# Editing a minibinder against a bacterial BFN domain protein

The target is a bacterial BFN domain-containing protein, or possibly one domain of it: MNTLGIRAKPCSVIIAVYDTDRAAIINVEDIKIPKALPTPEALKYVRNSILDILREFEIEKAGLRVVESNSQTLKIRRIEIEGVIQEAFASSMLLAYFCGQISTIAVKLKMKRADFKLYVEGDKIYDSVENWNDHSKEDKEAILTALGAVHA

The starting design is a 66-residue minibinder: MTKEERKAEVIREILRRLRELGADVDEAVFDPENMTEEKAEKLAMIRVNYPGRELRKLIQELDELM

Here is the predicted structure of the unmutated complex.
């Protein structure tokens, strides 16, 4: 079974693919949105890119790491992108999916919320993922979300 | 290879793959020697109707080269 974790950014979408049979992250990718696209076209680009990923990797379950309710650096574009990803999930053949903040993902991974932050900052090493600290903070969030999606 | 030479190569590869996928693209419009931001935007939108990992990566590279 393959699962997908997604972490949106204002100008790109990071995806991580987890293969439960191999117990390994098999793909981490930053899908960049072409800079010249106006909003409607950018959202279509994201939607179709996510649906392509779901098909390419035969994803069965997925998760979306959404912005925190109390974010001090809220970016409208990130929220728009999160919205279209949720629509892509609903239009797909996924068996299950979730959208969640840190607390939701941490519960699915049976870890403390504080430990999630330590893993993302690189102060703790997530031992089951090779080369943990070679990943960016956003990559790490997508990876943890992909692992959490096993329990979607 | 120069930035302009790589950009032309990427454009040709995008067009080749779209043609292989049966896209009805007027290749004369997308002349590698006269690529504009507007034309690159149109290629990105055409590509999104023909998804695939290699096309996705080629479009990302073209965007970076523009």
């Amino acid at each position: 079974m393959n699962t997908l974790g997604i972490r949106a950014k204002p100008c790109s979408v990071i995806i991580a693919v987890y293969d439960t049979d191999r117990a390994a992250i098999i793909n981490v990718e930053d899908i960049k949105i072409p800079k010249a696209l106006p909003t409607p076209e950018a959202l279509k680009y994201v939607r179709n890119s996510i649906l392509d990923i779901l098909r390419e990797f035969e994803i069965e379950k997925a998760g979306l790491r959404v912005v925190e309710s109390n974010s001090q650096t809220l970016k409208i574009r990130r929220i728009e992108i999160e919205g279209v990803i949720q629509e892509a999930f609903a239009s797909s053949m996924l068996l299950a999916y979730f959208c969640g903040q840190i607390s939701t993902i941490a519960v699915k991974l049976k870890m403390k919320r504080a430990d999630f932050k330590l893993y993302v900052e690189g102060d703790k090493i997530y031992d089951s993922v090779e080369n943990w600290n070679d990943h960016s903070k956003e990559d790490k969030e997508a990876i943890l979300t992909a692992l959490g999606a096993v329990h979607a | 290879m120069t930035k302009e030479e790589r950009k032309a190569e990427v454009i040709r590869e995008i067009l080749r793959r779209l043609r292989e996928l049966g896209a009805d693209v007027d290749e004369a419009v997308f002349d590698p020697e006269n690529m504009t931001e507007e034309k690159a935007e149109k290629l990105a939108m055409i590509r999104v109707n023909y998804p695939g990992r290699e096309l996705r990566k080629l479009i990302q590279e073209l965007d970076e080269l523009m």

The site on the target includes a strand from Glu29 to Lys32, a loop from Pro34 to Pro38, and a helix presenting Glu41, Lys44, Tyr45, Asn48, Ser49, Asp52, Ile53, Glu56 and Phe57. The binder faces it with its second and third helices and the loop between them.

All structures and binding effects described here are computed, and none is measured. Each candidate is made from, and compared with, the best design so far, called the template. Edits always refer to binder positions.

## E41Q

What happens when Glu41, in the binder's second helix, becomes a neutral glutamine? The candidate ranks far worse. The glutamate rests against the target's Ala36 and Leu37, whereas the edited binder has no reliable placement. Those contacts involve no charged partner, so they do not explain the drop.

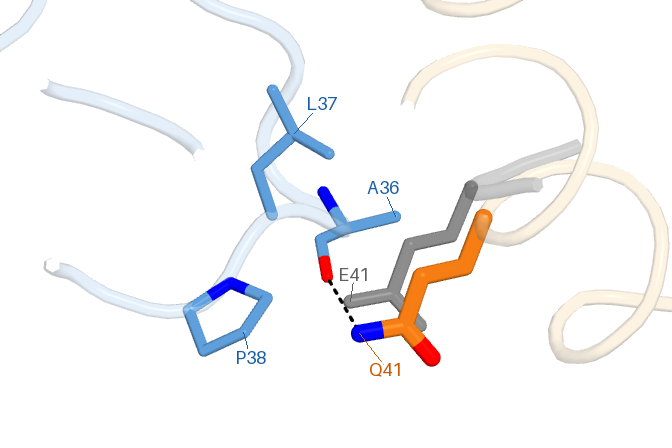
E41Q beside target Ala36, Leu37 and Pro38, with the old side chain in gray, the new one in orange and target residues in blue. Only one of the repeated predictions is pictured each time, with dashes for its possible hydrogen bonds; the text goes by what most predictions agree on, which may be fewer bonds.

## Q60N

How does the binder fare when Gln60, in its third helix, is shortened to asparagine? It is predicted to bind worse. Glutamine only grazes the target's Asp30, Ile31 and Lys32. The asparagine version cannot be placed with confidence, leaving the cause open.

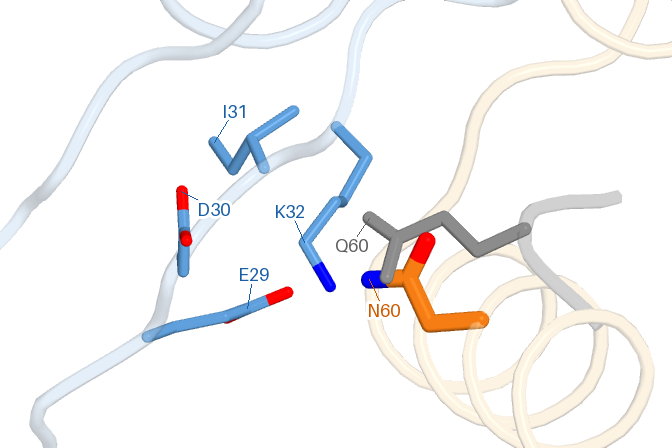
Q60N with target Glu29, Asp30, Ile31 and Lys32.

## A40L

What does a larger hydrophobic side chain do at the binder's Ala40? This candidate ranks far worse. The alanine, in the second helix, makes no lasting contact with the target, and with leucine the binding arrangement becomes uncertain. The added bulk may disturb the binder's own packing.

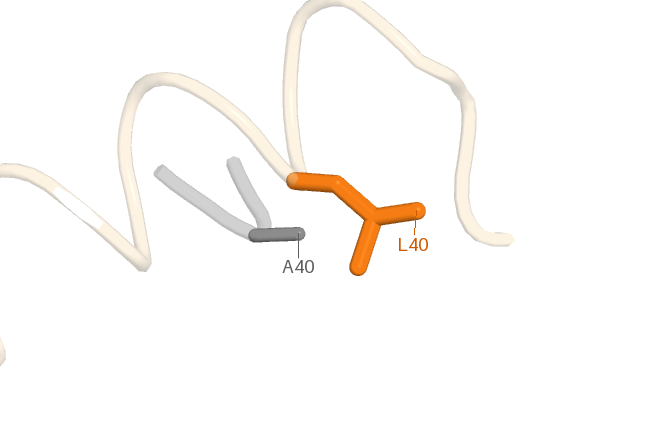
A40L, with no target residue near enough to draw.

## Q60H

Does a histidine ring suit binder position 60? Binding is predicted to be worse. Glutamine's light touch on the target strand again gives way to an uncertain complex, so there are no dependable new contacts to interpret. The starting design remains the template.

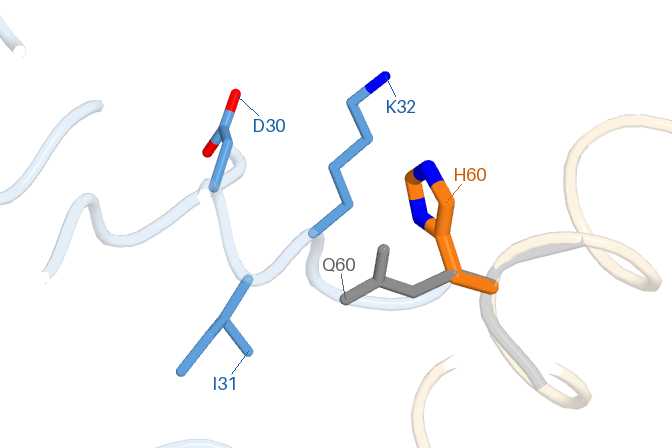
Q60H laid onto the earlier design's pose, with target Asp30, Ile31 and Lys32.

## R47L

What follows when leucine replaces Arg47 in the binder's second helix? The candidate is predicted to bind better. Arginine hydrogen-bonds to the target's Tyr45 and Ser49 and forms a salt bridge with its Asp52, while leucine holds no steady contact.

The surroundings rearrange, however. Binder Ala44 and Val48 now meet target Leu37, and binder Pro51 meets target Asn48. Binder Met45 leaves target Leu37 and Lys44, and Val48 stops packing against target Asn48. Burying a charge costs it favorable interactions with water, so removing the arginine may permit a better overall fit despite the lost bonds. R47L enters the template.

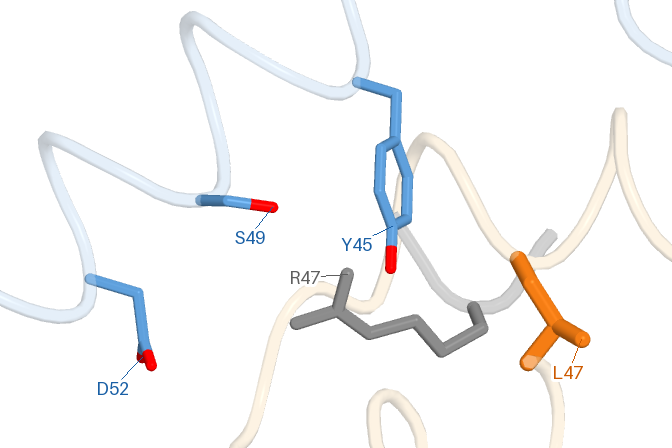
R47L with target Tyr45, Ser49 and Asp52.

## E41K

How does reversing the charge at binder position 41 work out? It ranks worse than the template. Lysine keeps glutamate's contact with target Ala36 and also reaches Pro38. Elsewhere, binder Ala44 loses target Leu37, and binder Pro51 loses target Asn48 and Asp52.

New bonds appear, from the binder's Gly52 backbone to target Asp52 and from binder Arg53 to target Glu29. The binder seems to shift as a whole, and the added contacts apparently do not make up for the lost packing.

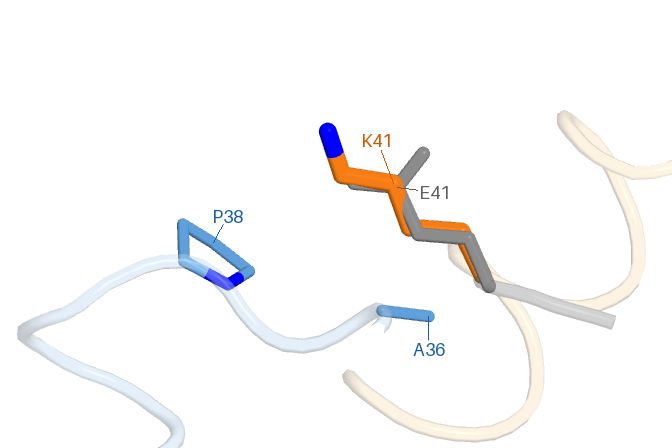
E41K with target Ala36 and Pro38.

## R56H

Can histidine stand in for Arg56 in the binder's third helix? The model predicts worse binding. Arginine forms salt bridges with the target's Glu29 and Asp52 and lies against Ile31 and Ile53. Histidine instead sits by target Tyr45 and Asn48, with a backbone hydrogen bond to Tyr45, and binder Pro51 again loses its packing. Shorter and mostly uncharged, histidine probably cannot link the acidic groups of the target's strand and helix.

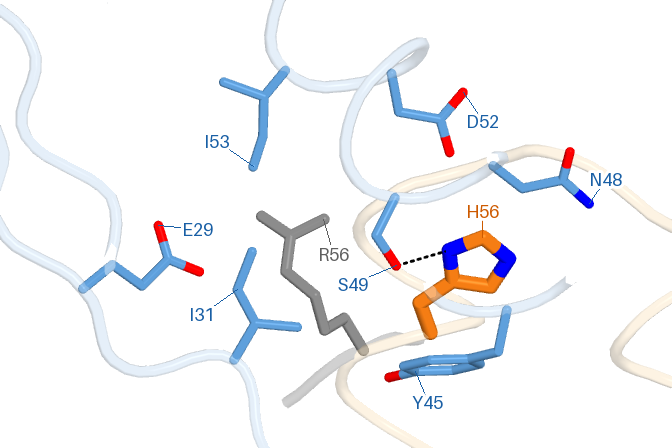
R56H with target Glu29, Ile31, Tyr45, Asn48, Ser49, Asp52 and Ile53.

## R53V

What about valine in place of Arg53, early in the binder's third helix? The result ranks far worse. Arginine pairs with the target's Glu56, and the valine candidate finds no convincing position on the target. Valine removes a positive charge beside an acidic surface and is also a poor helix former, so either effect could contribute.

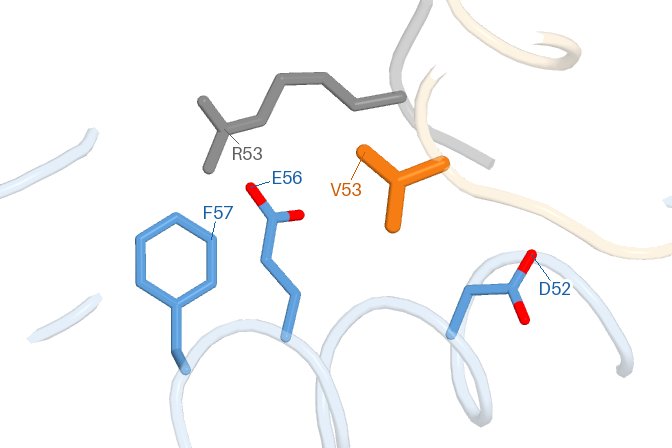
R53V with target Asp52, Glu56 and Phe57.

## Q60N with Leu47 present

How does asparagine at binder position 60 fare now that the template carries R47L? This time the candidate ranks better. Glutamine simply leans on target Lys32. Asparagine keeps that contact and hydrogen-bonds to the backbone of target Asp30 and Lys32, its shorter amide apparently well spaced for the strand's edge.

Binder Arg56 also gains a salt bridge to target Glu56, and binder Asp63 moves from the target's Pro34 and Lys35 toward Lys32. Only R47L separates this candidate from the earlier Q60N, so the edit's value depends on its background. The template now carries R47L + Q60N.

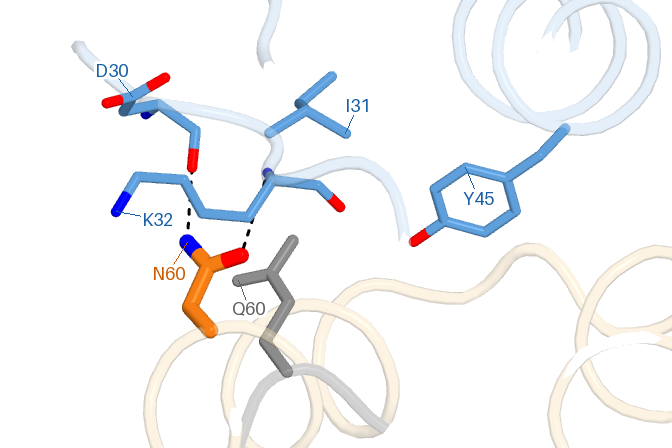
Q60N with target Asp30, Ile31, Lys32 and Tyr45.

## L47V

Is valine interchangeable with the binder's Leu47? The swap is predicted to bind far worse. Leucine just brushes target Tyr45 and valine has no stable target contact, so little changes locally. Yet binder Pro51 loses target Asn48 and Asp52, and binder Arg56 loses target Glu29. Being hydrophobic is not enough here: leucine's shape or stronger helix preference may help position the surrounding residues.

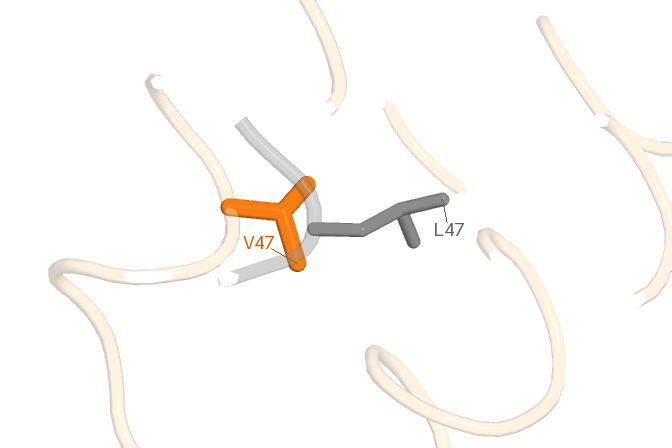
L47V, with no target residue close enough to show.

## I59F

What does an aromatic ring do in place of Ile59, in the binder's third helix? It makes the candidate rank far worse. Isoleucine nestles against the target's Pro34 and Tyr45, while phenylalanine retains only Pro34. Binder Asp63 also loses its salt bridge with target Lys32, which pairs with binder Glu64 instead. The rigid ring probably fits this hydrophobic spot poorly and displaces the helix.

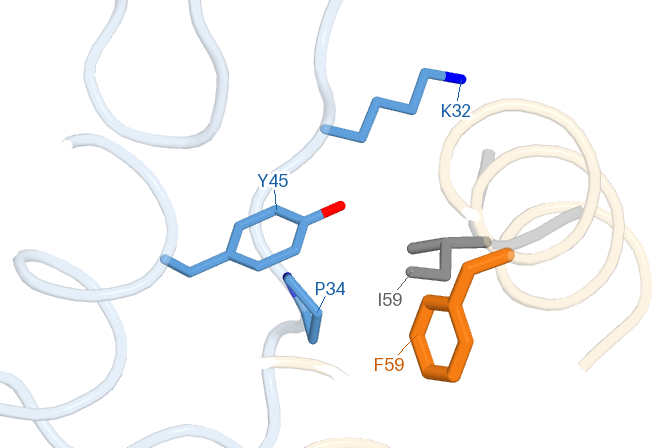
I59F with target Lys32, Pro34 and Tyr45.

## P51L

How does the binder's loop respond when Pro51 becomes leucine? Predicted binding is far worse. Proline sits against the target's Asn48 and Asp52, and without it no trustworthy complex emerges. Its ring restricts the backbone, so it may both shape the turn between the helices and supply a compact contact surface.

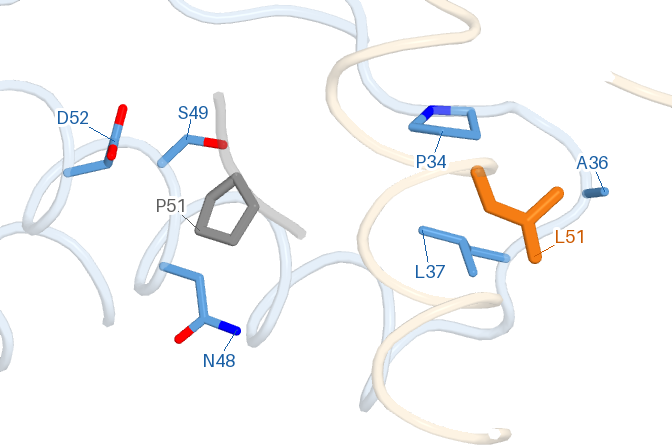
P51L laid onto the earlier design's pose, with target Pro34, Ala36, Leu37, Asn48, Ser49 and Asp52.

## N49W

What comes of putting tryptophan at Asn49, near the end of the binder's second helix? The candidate ranks worse. Asparagine only skims target Lys44 and Asn48, whereas tryptophan lies against Lys44. That firmer contact does not explain the decline, though much of the large ring may be left exposed to water.

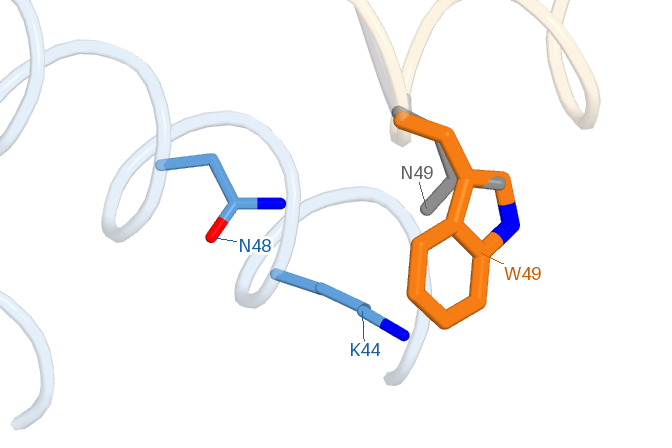
N49W with target Lys44 and Asn48.

## V48A

What is the effect of trimming the binder's Val48 to alanine? The binder is predicted to bind far worse. From the second helix, valine touches the target's Leu37, Lys44 and Tyr45. Alanine keeps Leu37 and the backbone hydrogen bond to target Asn48, but no longer reaches Lys44 or Tyr45. This suggests that valine's methyl groups fill an important space between the target's loop and helix.

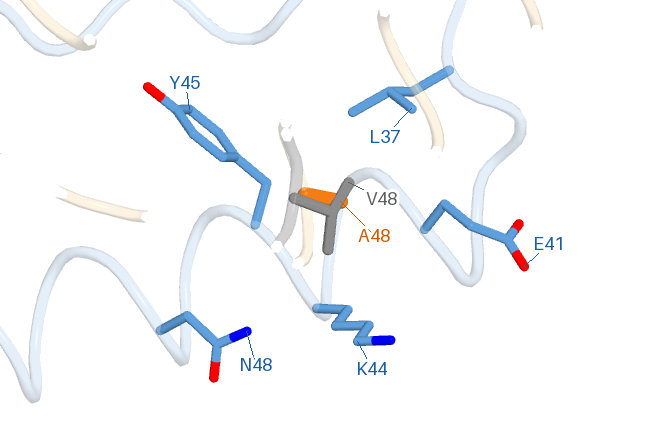
V48A with target Leu37, Glu41, Lys44, Tyr45 and Asn48.

## E41T

Does threonine suit binder position 41? It ranks far worse. In this template glutamate only brushes target Ala36 and Pro38, and threonine brushes Ala36 alone. As with lysine, binder Ala44 loses target Leu37 and binder Pro51 loses target Asn48 and Asp52. The position seems to influence how the whole binder sits, although its own faint contacts do not show how.

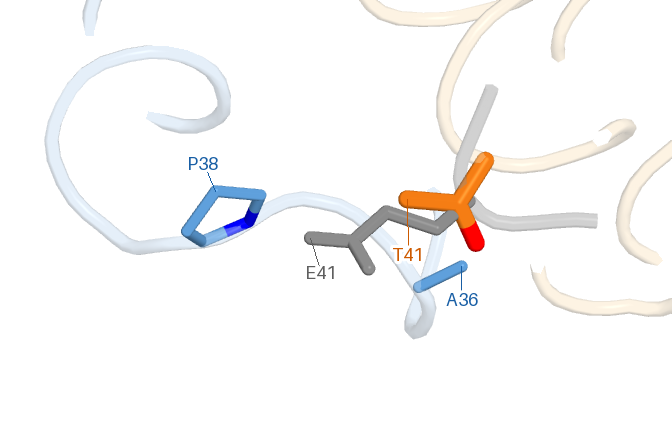
E41T with target Ala36 and Pro38.

## M45K

What happens when Met45, in the binder's second helix, becomes lysine? The candidate is predicted to bind better. Methionine contacts the target's Leu37, Pro38 and Glu41. Lysine gives up Leu37 but keeps the others, and the binder's own Glu41 settles against target Pro38.

Lysine offers a hydrocarbon stem for packing and a charged tip that tolerates water. Attraction to the target's Glu41 may help, although no salt bridge is seen. The template becomes M45K + R47L + Q60N.

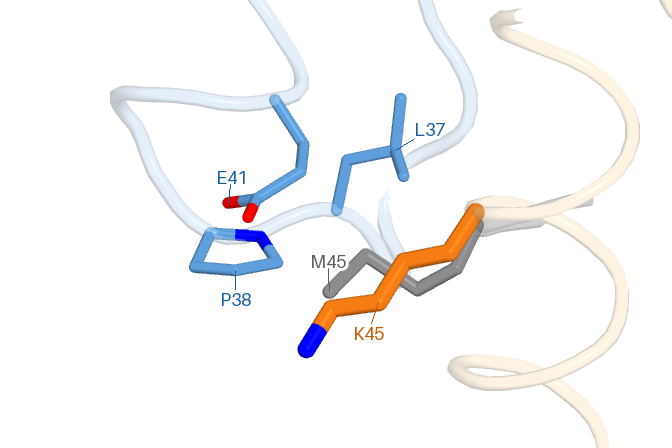
M45K with target Leu37, Pro38 and Glu41.

## R56T

How does a small polar threonine perform in place of the binder's Arg56? It ranks far worse. Arginine now forms salt bridges with target Glu29, Asp52 and Glu56 while resting on Ile31 and Ile53. Threonine merely touches target Tyr45. Binder Pro51 loses its packing too, and binder Asn60 loses its bond to the target's Asp30 backbone. Together with the histidine result, this suggests a need for arginine's reach and charge.

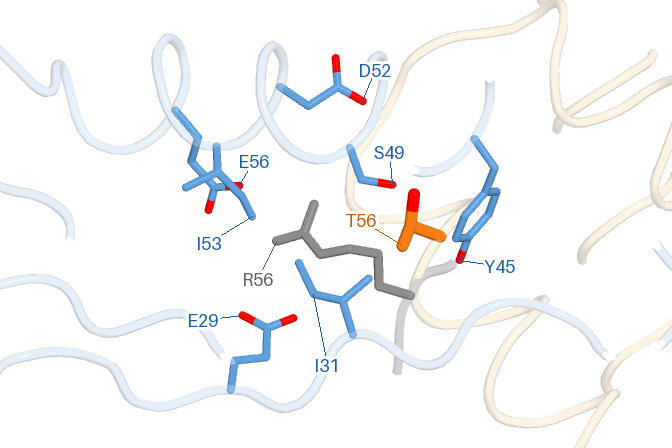
R56T with target Glu29, Ile31, Tyr45, Ser49, Asp52, Ile53 and Glu56.

## E41Q with Lys45, Leu47 and Asn60 present

How does glutamine at binder position 41 fare in the current template? The two designs rank about the same. Glutamate touches target Pro38. Glutamine does too, and adds packing against target Ala36 and a hydrogen bond to its backbone, with no net gain. An edit that was very costly at the start is now tolerated, so negative charge here does not appear essential in this background. The template keeps Glu41.

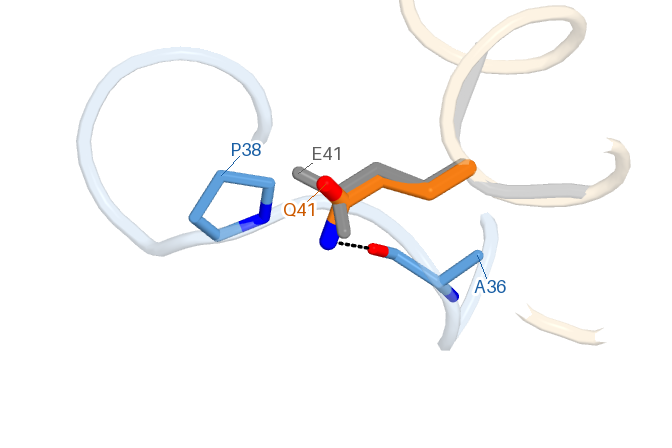
E41Q with target Ala36 and Pro38.

## The resulting design

The best design overall carries M45K + R47L + Q60N. It ranks far better than the start, and its interface is predicted with confidence.

Its sequence is: MTKEERKAEVIREILRRLRELGADVDEAVFDPENMTEEKAEKLAKILVNYPGRELRKLINELDELM

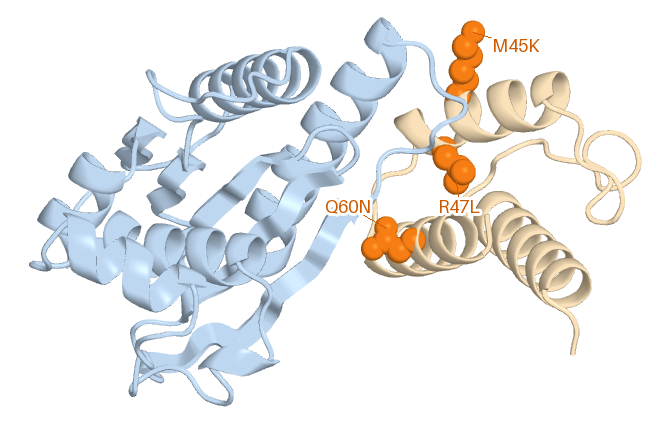
The final complex, with the target in pale blue, the binder in pale orange and the side chains that differ from the start as orange spheres.

## What this target wants from a binder

At the target's acidic patch of Glu29, Asp52 and Glu56, the predictions favor long, positive side chains: binder Arg56 spanning the patch and Arg53 pairing with Glu56. Along the target strand, they favor binder Asn60 bonding to the backbone, provided Leu47 is present. Binder Asp63, never edited, pairs with target Lys32 and Lys35.

The favored packing uses modest side chains: binder Val48 against target Leu37, Lys44 and Tyr45, binder Ile59 against target Pro34 and Tyr45, and binder Pro51 against target Asn48 and Asp52. Binder Ala44 also rests on target Leu37. At the edge near target Pro38, lysine is preferred at binder position 45, with glutamate or, in the final background, glutamine at 41. Position 47 favors leucine over arginine or valine despite little direct contact.

The predictions argue against shortening the binder's arginines at 53 and 56, shrinking Val48, replacing Pro51, adding bulk at 40, 49 or 59, and placing lysine or threonine at 41. They also caution that extra contacts need not improve a design, and that an edit's effect can change once another position does.